# Mutating a minibinder against the UPF0102 protein ENR17_00985

The target is ENR17_00985, a UPF0102 protein from Bacteroidota, and the binder is a 71-residue minibinder.

Target sequence: MPSNLETGKQGEQIATEFLEAKGWRIAERNWRAGRGEIDLIAWAEERLLVFVEVKTRAGDGFGGPEEAVDARKQDIMARTAGAYMEHIGYDWEIRFDIVAVLLKGDKVLEIRHVEDAFFPM

Starting design: QPPSFKTALFRVSLAVFKNPGITAEEVVDALVEILPLPPEDKKERRREIVEEFREKPGDFPPAIAAKLAAL

The binder's N-terminal loop runs along a target strand: Q1 hydrogen-bonds to target E45 and R47, P2 and P3 rest on W92, and S4 hydrogen-bonds to E93. In the binder's first helix, T7 also bonds to target E93, and R11 to the backbone of D91. Binder F10 lies against target A78, I94, F96 and F119, with L14 on A78 and F17 on R79. Binder K6 and K18 form salt bridges with target D116 and E86, respectively, and binder P61 touches target M121.

All structures and binding outcomes here are computed, not measured. Each candidate is compared with its parent, the best design up to that point.

## 1. P3I + F17K

The first candidate carries P3I + F17K and is predicted to bind far more tightly than the starting design. Binder I3 keeps the proline's contact with target W92. At position 17, a ring resting on target R79 gives way to a lysine that forms a salt bridge with D75, although it sits near R79's like charge. The new ion pair plausibly helps, but neither mutation is tested alone. Both carry forward.

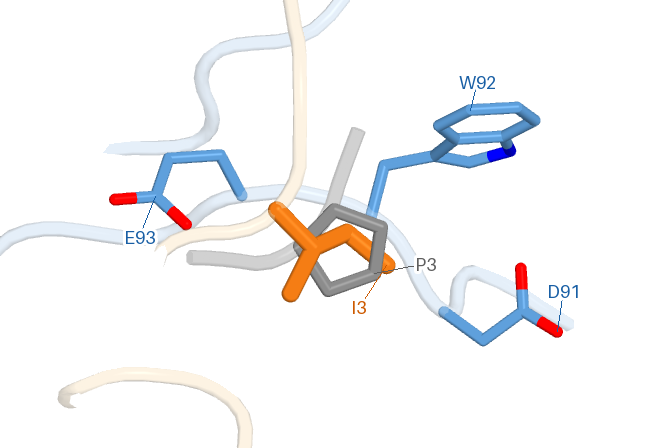
P3I beside target D91, W92 and E93, with the old side chain gray, the new one orange and target residues blue. These views use one predicted model apiece and draw its polar contacts as dashes; the text goes by what most predictions agree on, which may be fewer bonds.

## 2. K6Q + R11Y

The binder bearing K6Q + R11Y is expected to hold the target far less well than the parent. The model finds no reliable placement for it. In the parent, K6 pairs with target D116 and R11 reaches the backbone of D91, so removing both positive charges may leave the helix poorly anchored.

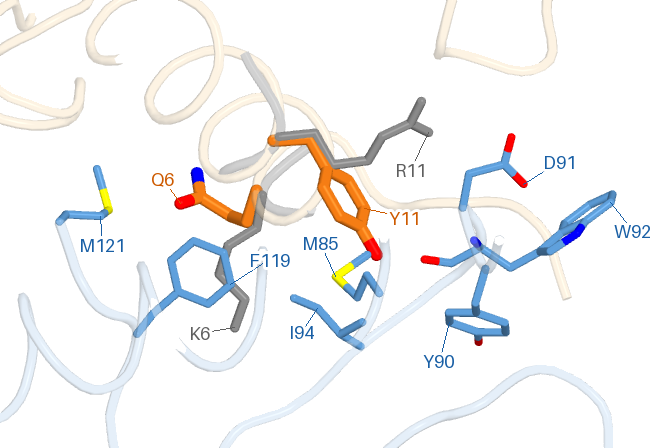
K6Q + R11Y laid onto the parent's pose, near target M85, D91, I94 and F119.

## 3. Q1M + S4E + P61R

With Q1M + S4E + P61R in place, predicted binding falls far below the parent's. No convincing complex emerges. The mutations replace binder residues that contact target E45, E93 and M121. A glutamate at position 4 might repel E93, but the three effects cannot be separated.

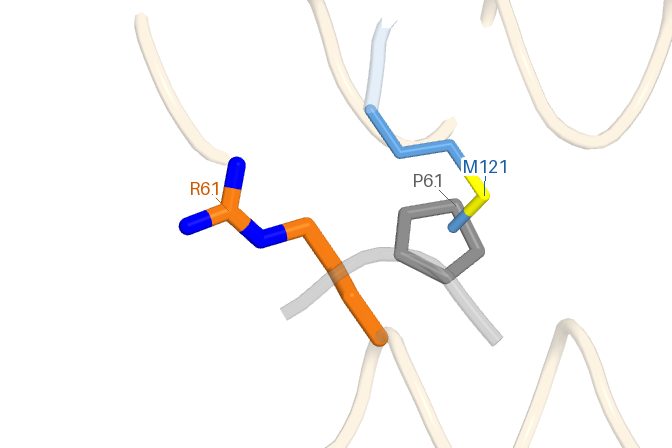
P61R beside target M121.

## 4. F60D

Next is F60D, and the result is a much looser predicted binder. Neither side chain makes a lasting contact with the target, so the interface offers no explanation. The phenylalanine may support the binder's own fold, a job a small charged residue would do poorly.

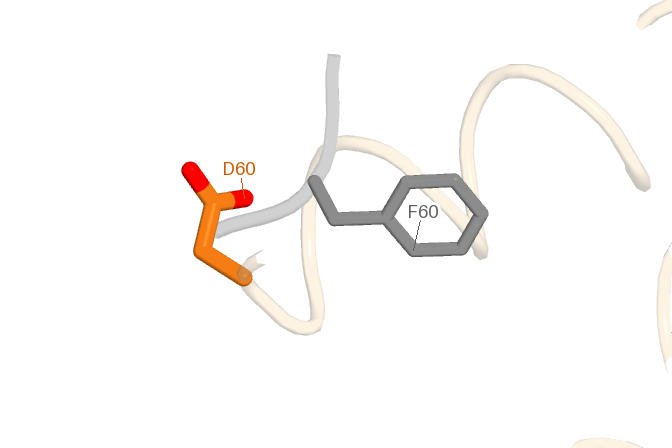
F60D, with the old binder laid onto the new pose and no target residue close enough to draw.

## 5. K6F + P62L

The candidate bearing K6F + P62L is modelled as gripping far more weakly than the parent. Binder F6 spreads over target I94, F96, F119 and M121 but cannot make the salt bridge to D116. Meanwhile, binder F10 loses target F119, P61 loses M121, and L62 lacks the proline's faint touch on M121. The added ring seems to compete with existing packing, though P62L may share the cost.

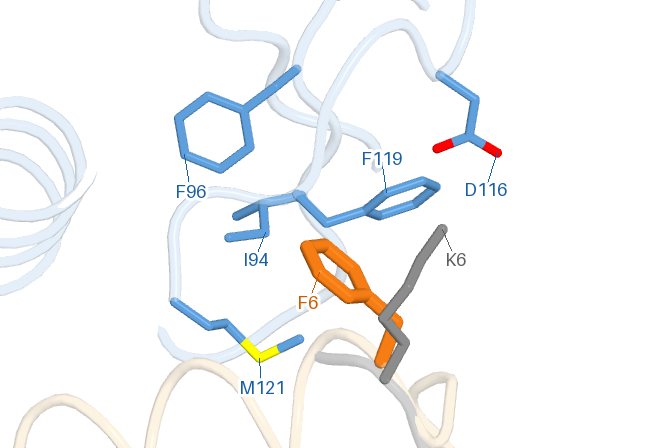
K6F among target I94, F96, D116, F119 and M121.

## 6. F10K + K17Q

With F10K + K17Q, the binder appears to fall far short of the parent in the prediction. Its position on the target is uncertain. One mutation puts a charge where a ring covered nonpolar target residues, and the other removes the charge that paired with D75. Either could be costly.

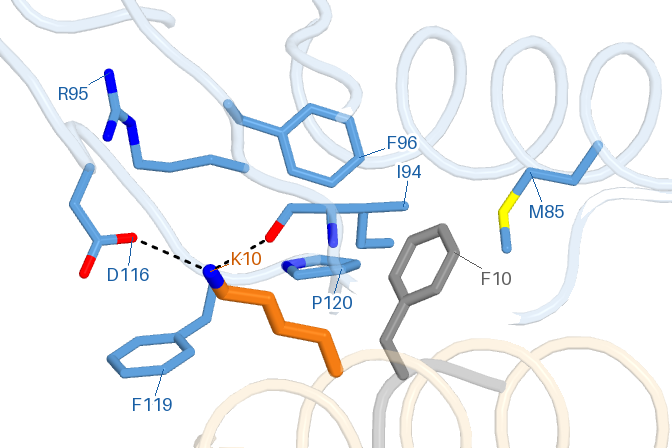
F10K near target M85, I94, F96, F119 and P120.

## 7. F10I + R11Q

Here the mutations are F10I + R11Q, and computed binding is much weaker than the parent's. Binder I10 still touches target I94 and F119 but no longer reaches A78 or F96. Q11 keeps the hydrogen bond to the target's D91 backbone and adds one to W92's, while giving up its charge and its packing against D91. Isoleucine may be too short for this patch, although R11Q confounds the comparison.

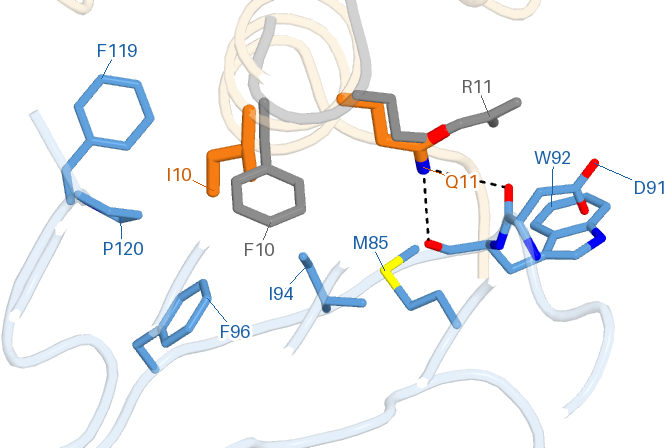
F10I + R11Q against target M85, D91, W92, I94, F96 and F119.

## 8. S4W + D59M

The binder with S4W + D59M is predicted to attach far less well than the parent. W4 trades the serine's hydrogen bonds to target E93 for packing on W92. Binder I3 loses W92 and T7 shifts toward it, suggesting that the bulky ring rearranges this end of the interface. M59 loses the aspartate's marginal contact with target M121.

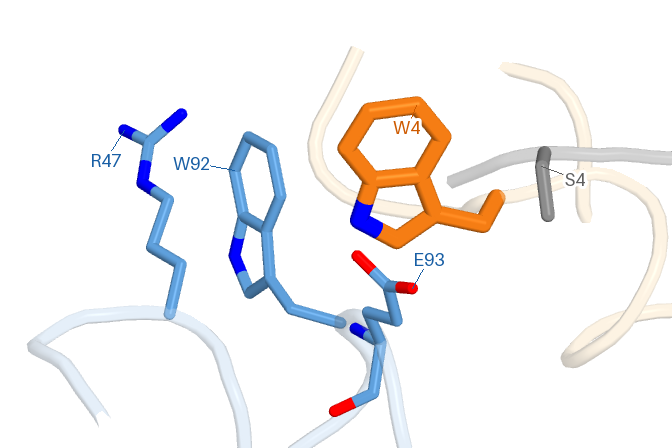
S4W near target R47, W92 and E93, with the old binder laid onto the new pose.

## 9. F60N

With F60N in place, the binder is expected to underperform the parent. Position 60 again has no stable target contact, and binder Q1 slips off target R47. The penalty is smaller than with aspartate, which would fit a site within the binder that prefers a nonpolar ring and tolerates charge least.

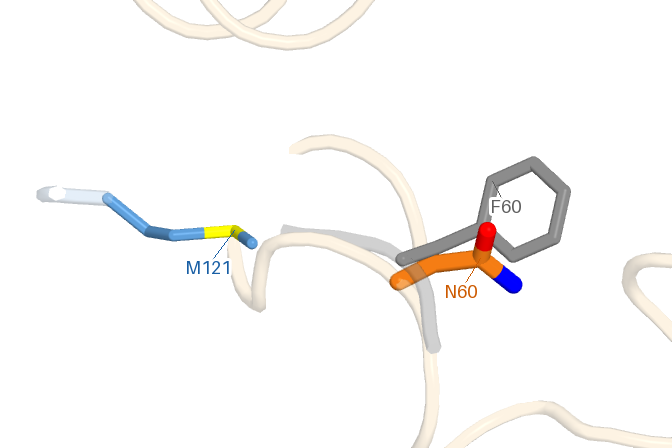
F60N with target M121 nearby.

## 10. R11Y

R11Y is now evaluated alone and gives a looser predicted binder than the parent. The tyrosine still lies against target M85 and D91, but its hydrogen bond goes to the backbone of W92 instead of D91. Arginine's charge and flexible reach probably suit this acidic spot better. The drop is milder than in candidate 2, suggesting that K6Q added to that loss.

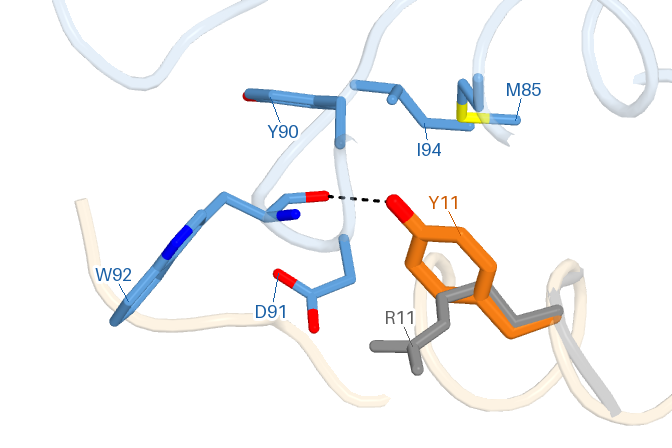
R11Y beside target M85, Y90, D91 and W92.

## 11. S4N

The binder bearing S4N holds the target far less well than the parent in the model. N4 touches target W92 and E93 without reproducing the serine's hydrogen bonds. Binder T7 also leaves E93 and bonds to the W92 backbone. Even this modest polar substitution seems to disturb how loop and helix meet the strand.

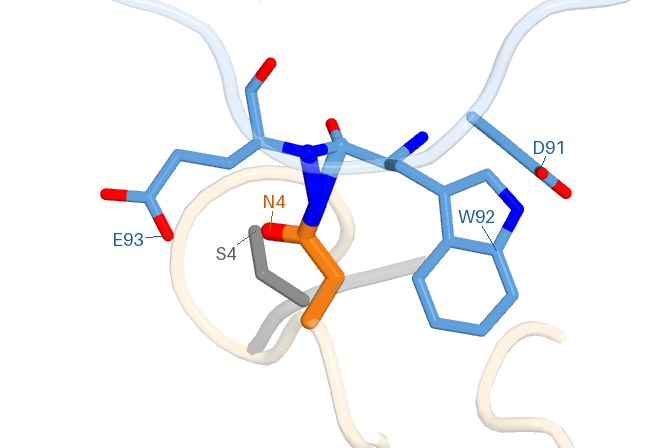
S4N beside target D91, W92 and E93.

## 12. K6R

With K6R, the candidate is predicted to outbind the parent. The contacts stay the same: a salt bridge to target D116 and packing on F119. Arginine's broad, flat guanidinium group may serve the carboxylate and the ring better than lysine's amine does. K6R joins the parent.

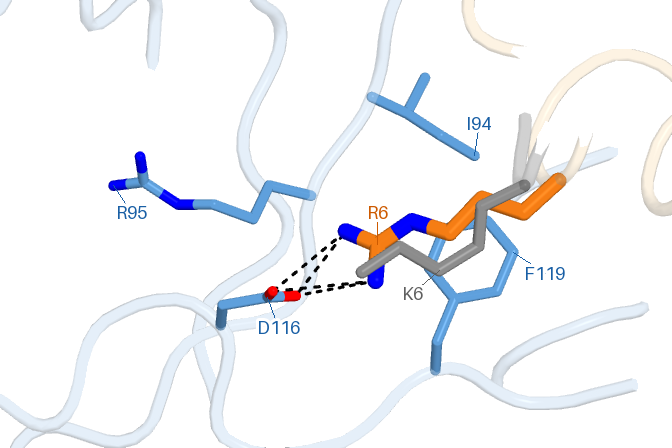
K6R near target I94, R95, D116 and F119.

## 13. Q1D + F10S + L14Y

This candidate combines Q1D + F10S + L14Y and is computed to bind much more loosely than the parent. It has no dependable docked arrangement. Serine would leave the target's nonpolar patch around I94 and F96 largely uncovered, a likely cost, but the changes beside target R47 and R79 could also contribute.

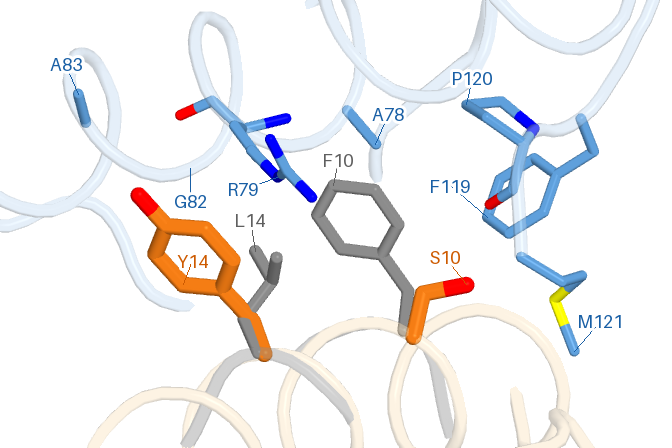
F10S + L14Y laid onto the parent's pose, near target A78, R79, G82 and F119.

## 14. S4F

The binder carrying S4F is expected to stick less well than the parent. F4 rests on target E93, but the hydrogen bonds made by serine are gone. A nonpolar ring seems a poor exchange beside a carboxylate. Unlike with asparagine, binder T7 keeps its contacts, which may explain the smaller loss.

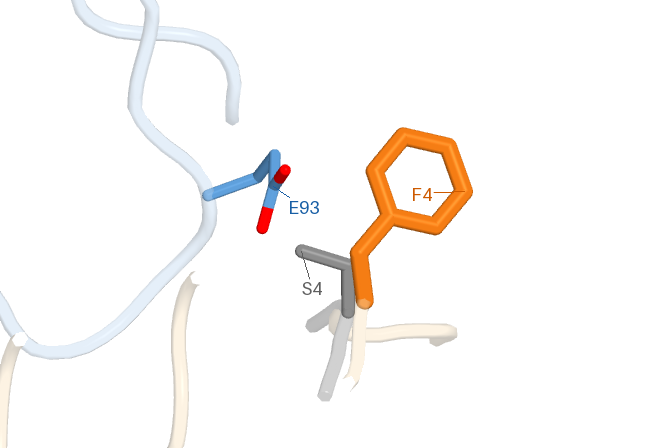
S4F against target E93.

## 15. R6L + F10M + S13A

With R6L + F10M + S13A, modelled binding drops far below the parent's. The binder does not settle into a trustworthy pose. Leucine cannot pair with target D116, and flexible methionine may cover the nonpolar patch less well than a ring. Binder S13 had no persistent target contact to lose.

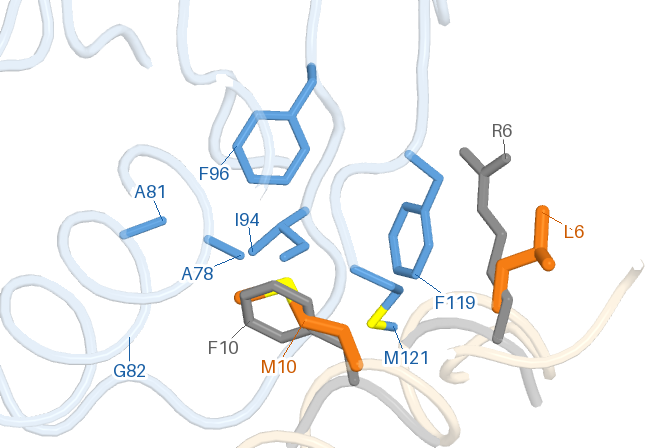
R6L + F10M near target A78, I94, F96, F119 and M121.

## 16. Q1P + S4K + I64V

The mutations under test are Q1P + S4K + I64V, and they yield a tighter predicted binder than the parent. Binder P1 leaves target R47 to lie against E45, L48 and E93, and F10 gains contact with target P120. K4 packs on target E93 without serine's hydrogen bonds, so those bonds are dispensable in this setting. Its positive charge may suit the glutamate, though no salt bridge is seen. V64, like I64, makes no sustained target contact. All three carry forward, with the credit unresolved.

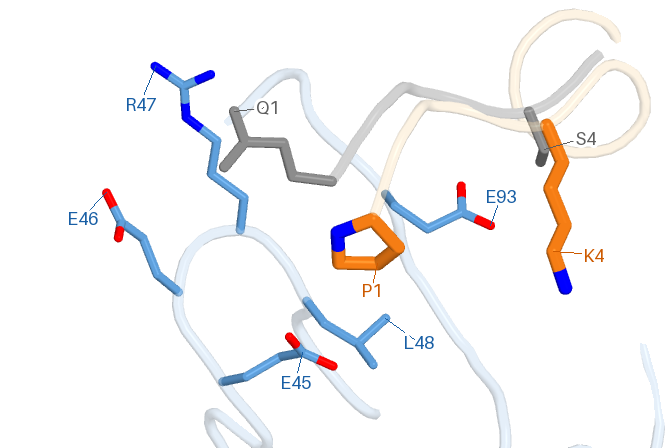
Q1P + S4K beside target E45, R47, L48 and E93.

## 17. R11W

The candidate bearing R11W is predicted to bind far worse than the parent. Tryptophan covers target M85, Y90 and D91 but loses the hydrogen bond to the D91 backbone. Binder P1 gains a backbone bond to target W92, while L9 loses M121. As with tyrosine, aromatic bulk apparently cannot replace arginine's polar interactions.

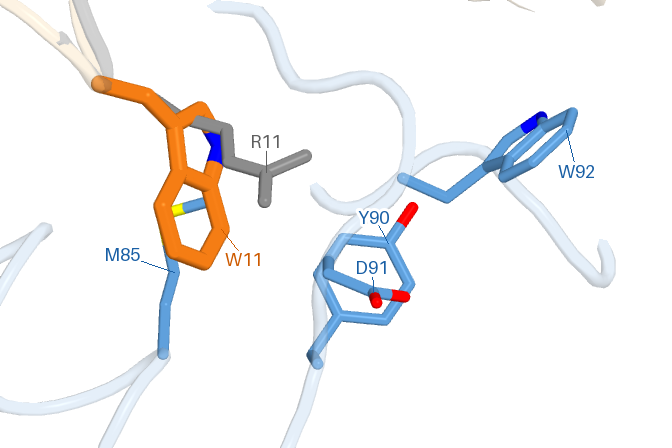
R11W against target M85, Y90, D91 and W92.

## 18. R6K + K18H

With R6K + K18H, the binder is expected to trail the parent by a wide margin. K6 retains the contacts with target D116 and F119, although candidate 12 favored arginine here. Binder H18, shorter than lysine and mostly neutral, loses the salt bridge to target E86. Both mutations probably contribute.

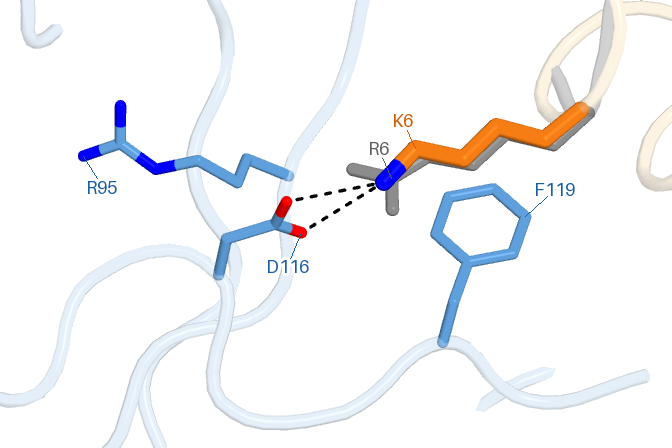
R6K near target R95, D116 and F119.

## 19. P61E

P61E gives a looser binder than the parent in the calculation. The glutamate still touches target M121, so no lost contact accounts for the drop. Proline may hold the binder's loop in shape and offer methionine a more suitable nonpolar surface.

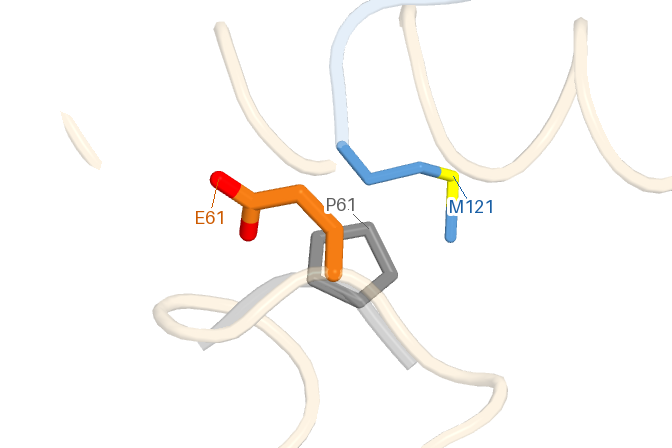
P61E beside target M121.

## The resulting design

Candidate 16 is the best overall, carrying Q1P + P3I + S4K + K6R + F17K + I64V relative to the start. It is predicted to bind far better than the starting design, and its interface is modelled with confidence.

Final sequence: PPIKFRTALFRVSLAVKKNPGITAEEVVDALVEILPLPPEDKKERRREIVEEFREKPGDFPPAVAAKLAAL

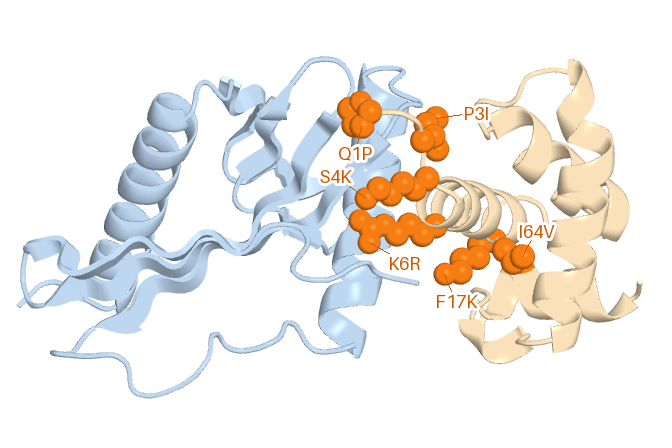
The whole final complex, with the target pale blue, the binder pale orange and side chains that differ from the start as orange spheres.

## What this target wants from a binder

The predictions favor a nonpolar center ringed by positive side chains. Binder F10 covers target A78, I94, F96, F119 and P120, with L9 on M121 and L14 on R79 alongside. Every candidate replacing F10 is predicted to bind far worse, though each also carries other mutations.

Around that center, the models favor arginine at binder position 6 for target D116 and F119, and at 11 for M85 and the D91 backbone. Lysines at 17 and 18 reach target D75 and E86, although their support comes only from combined mutations.

Along the target strand, the favored arrangement has binder P1 on E45 and L48, I3 on W92, and K4 and T7 on E93. Position 4 works as serine, or as lysine alongside Q1P + I64V.

The predictions argue against removing the helix's positive charges, placing aromatics at 4 or 11 or asparagine at 4, and putting polar residues in place of binder F60 or P61, even though F60 has no steady hold on the target.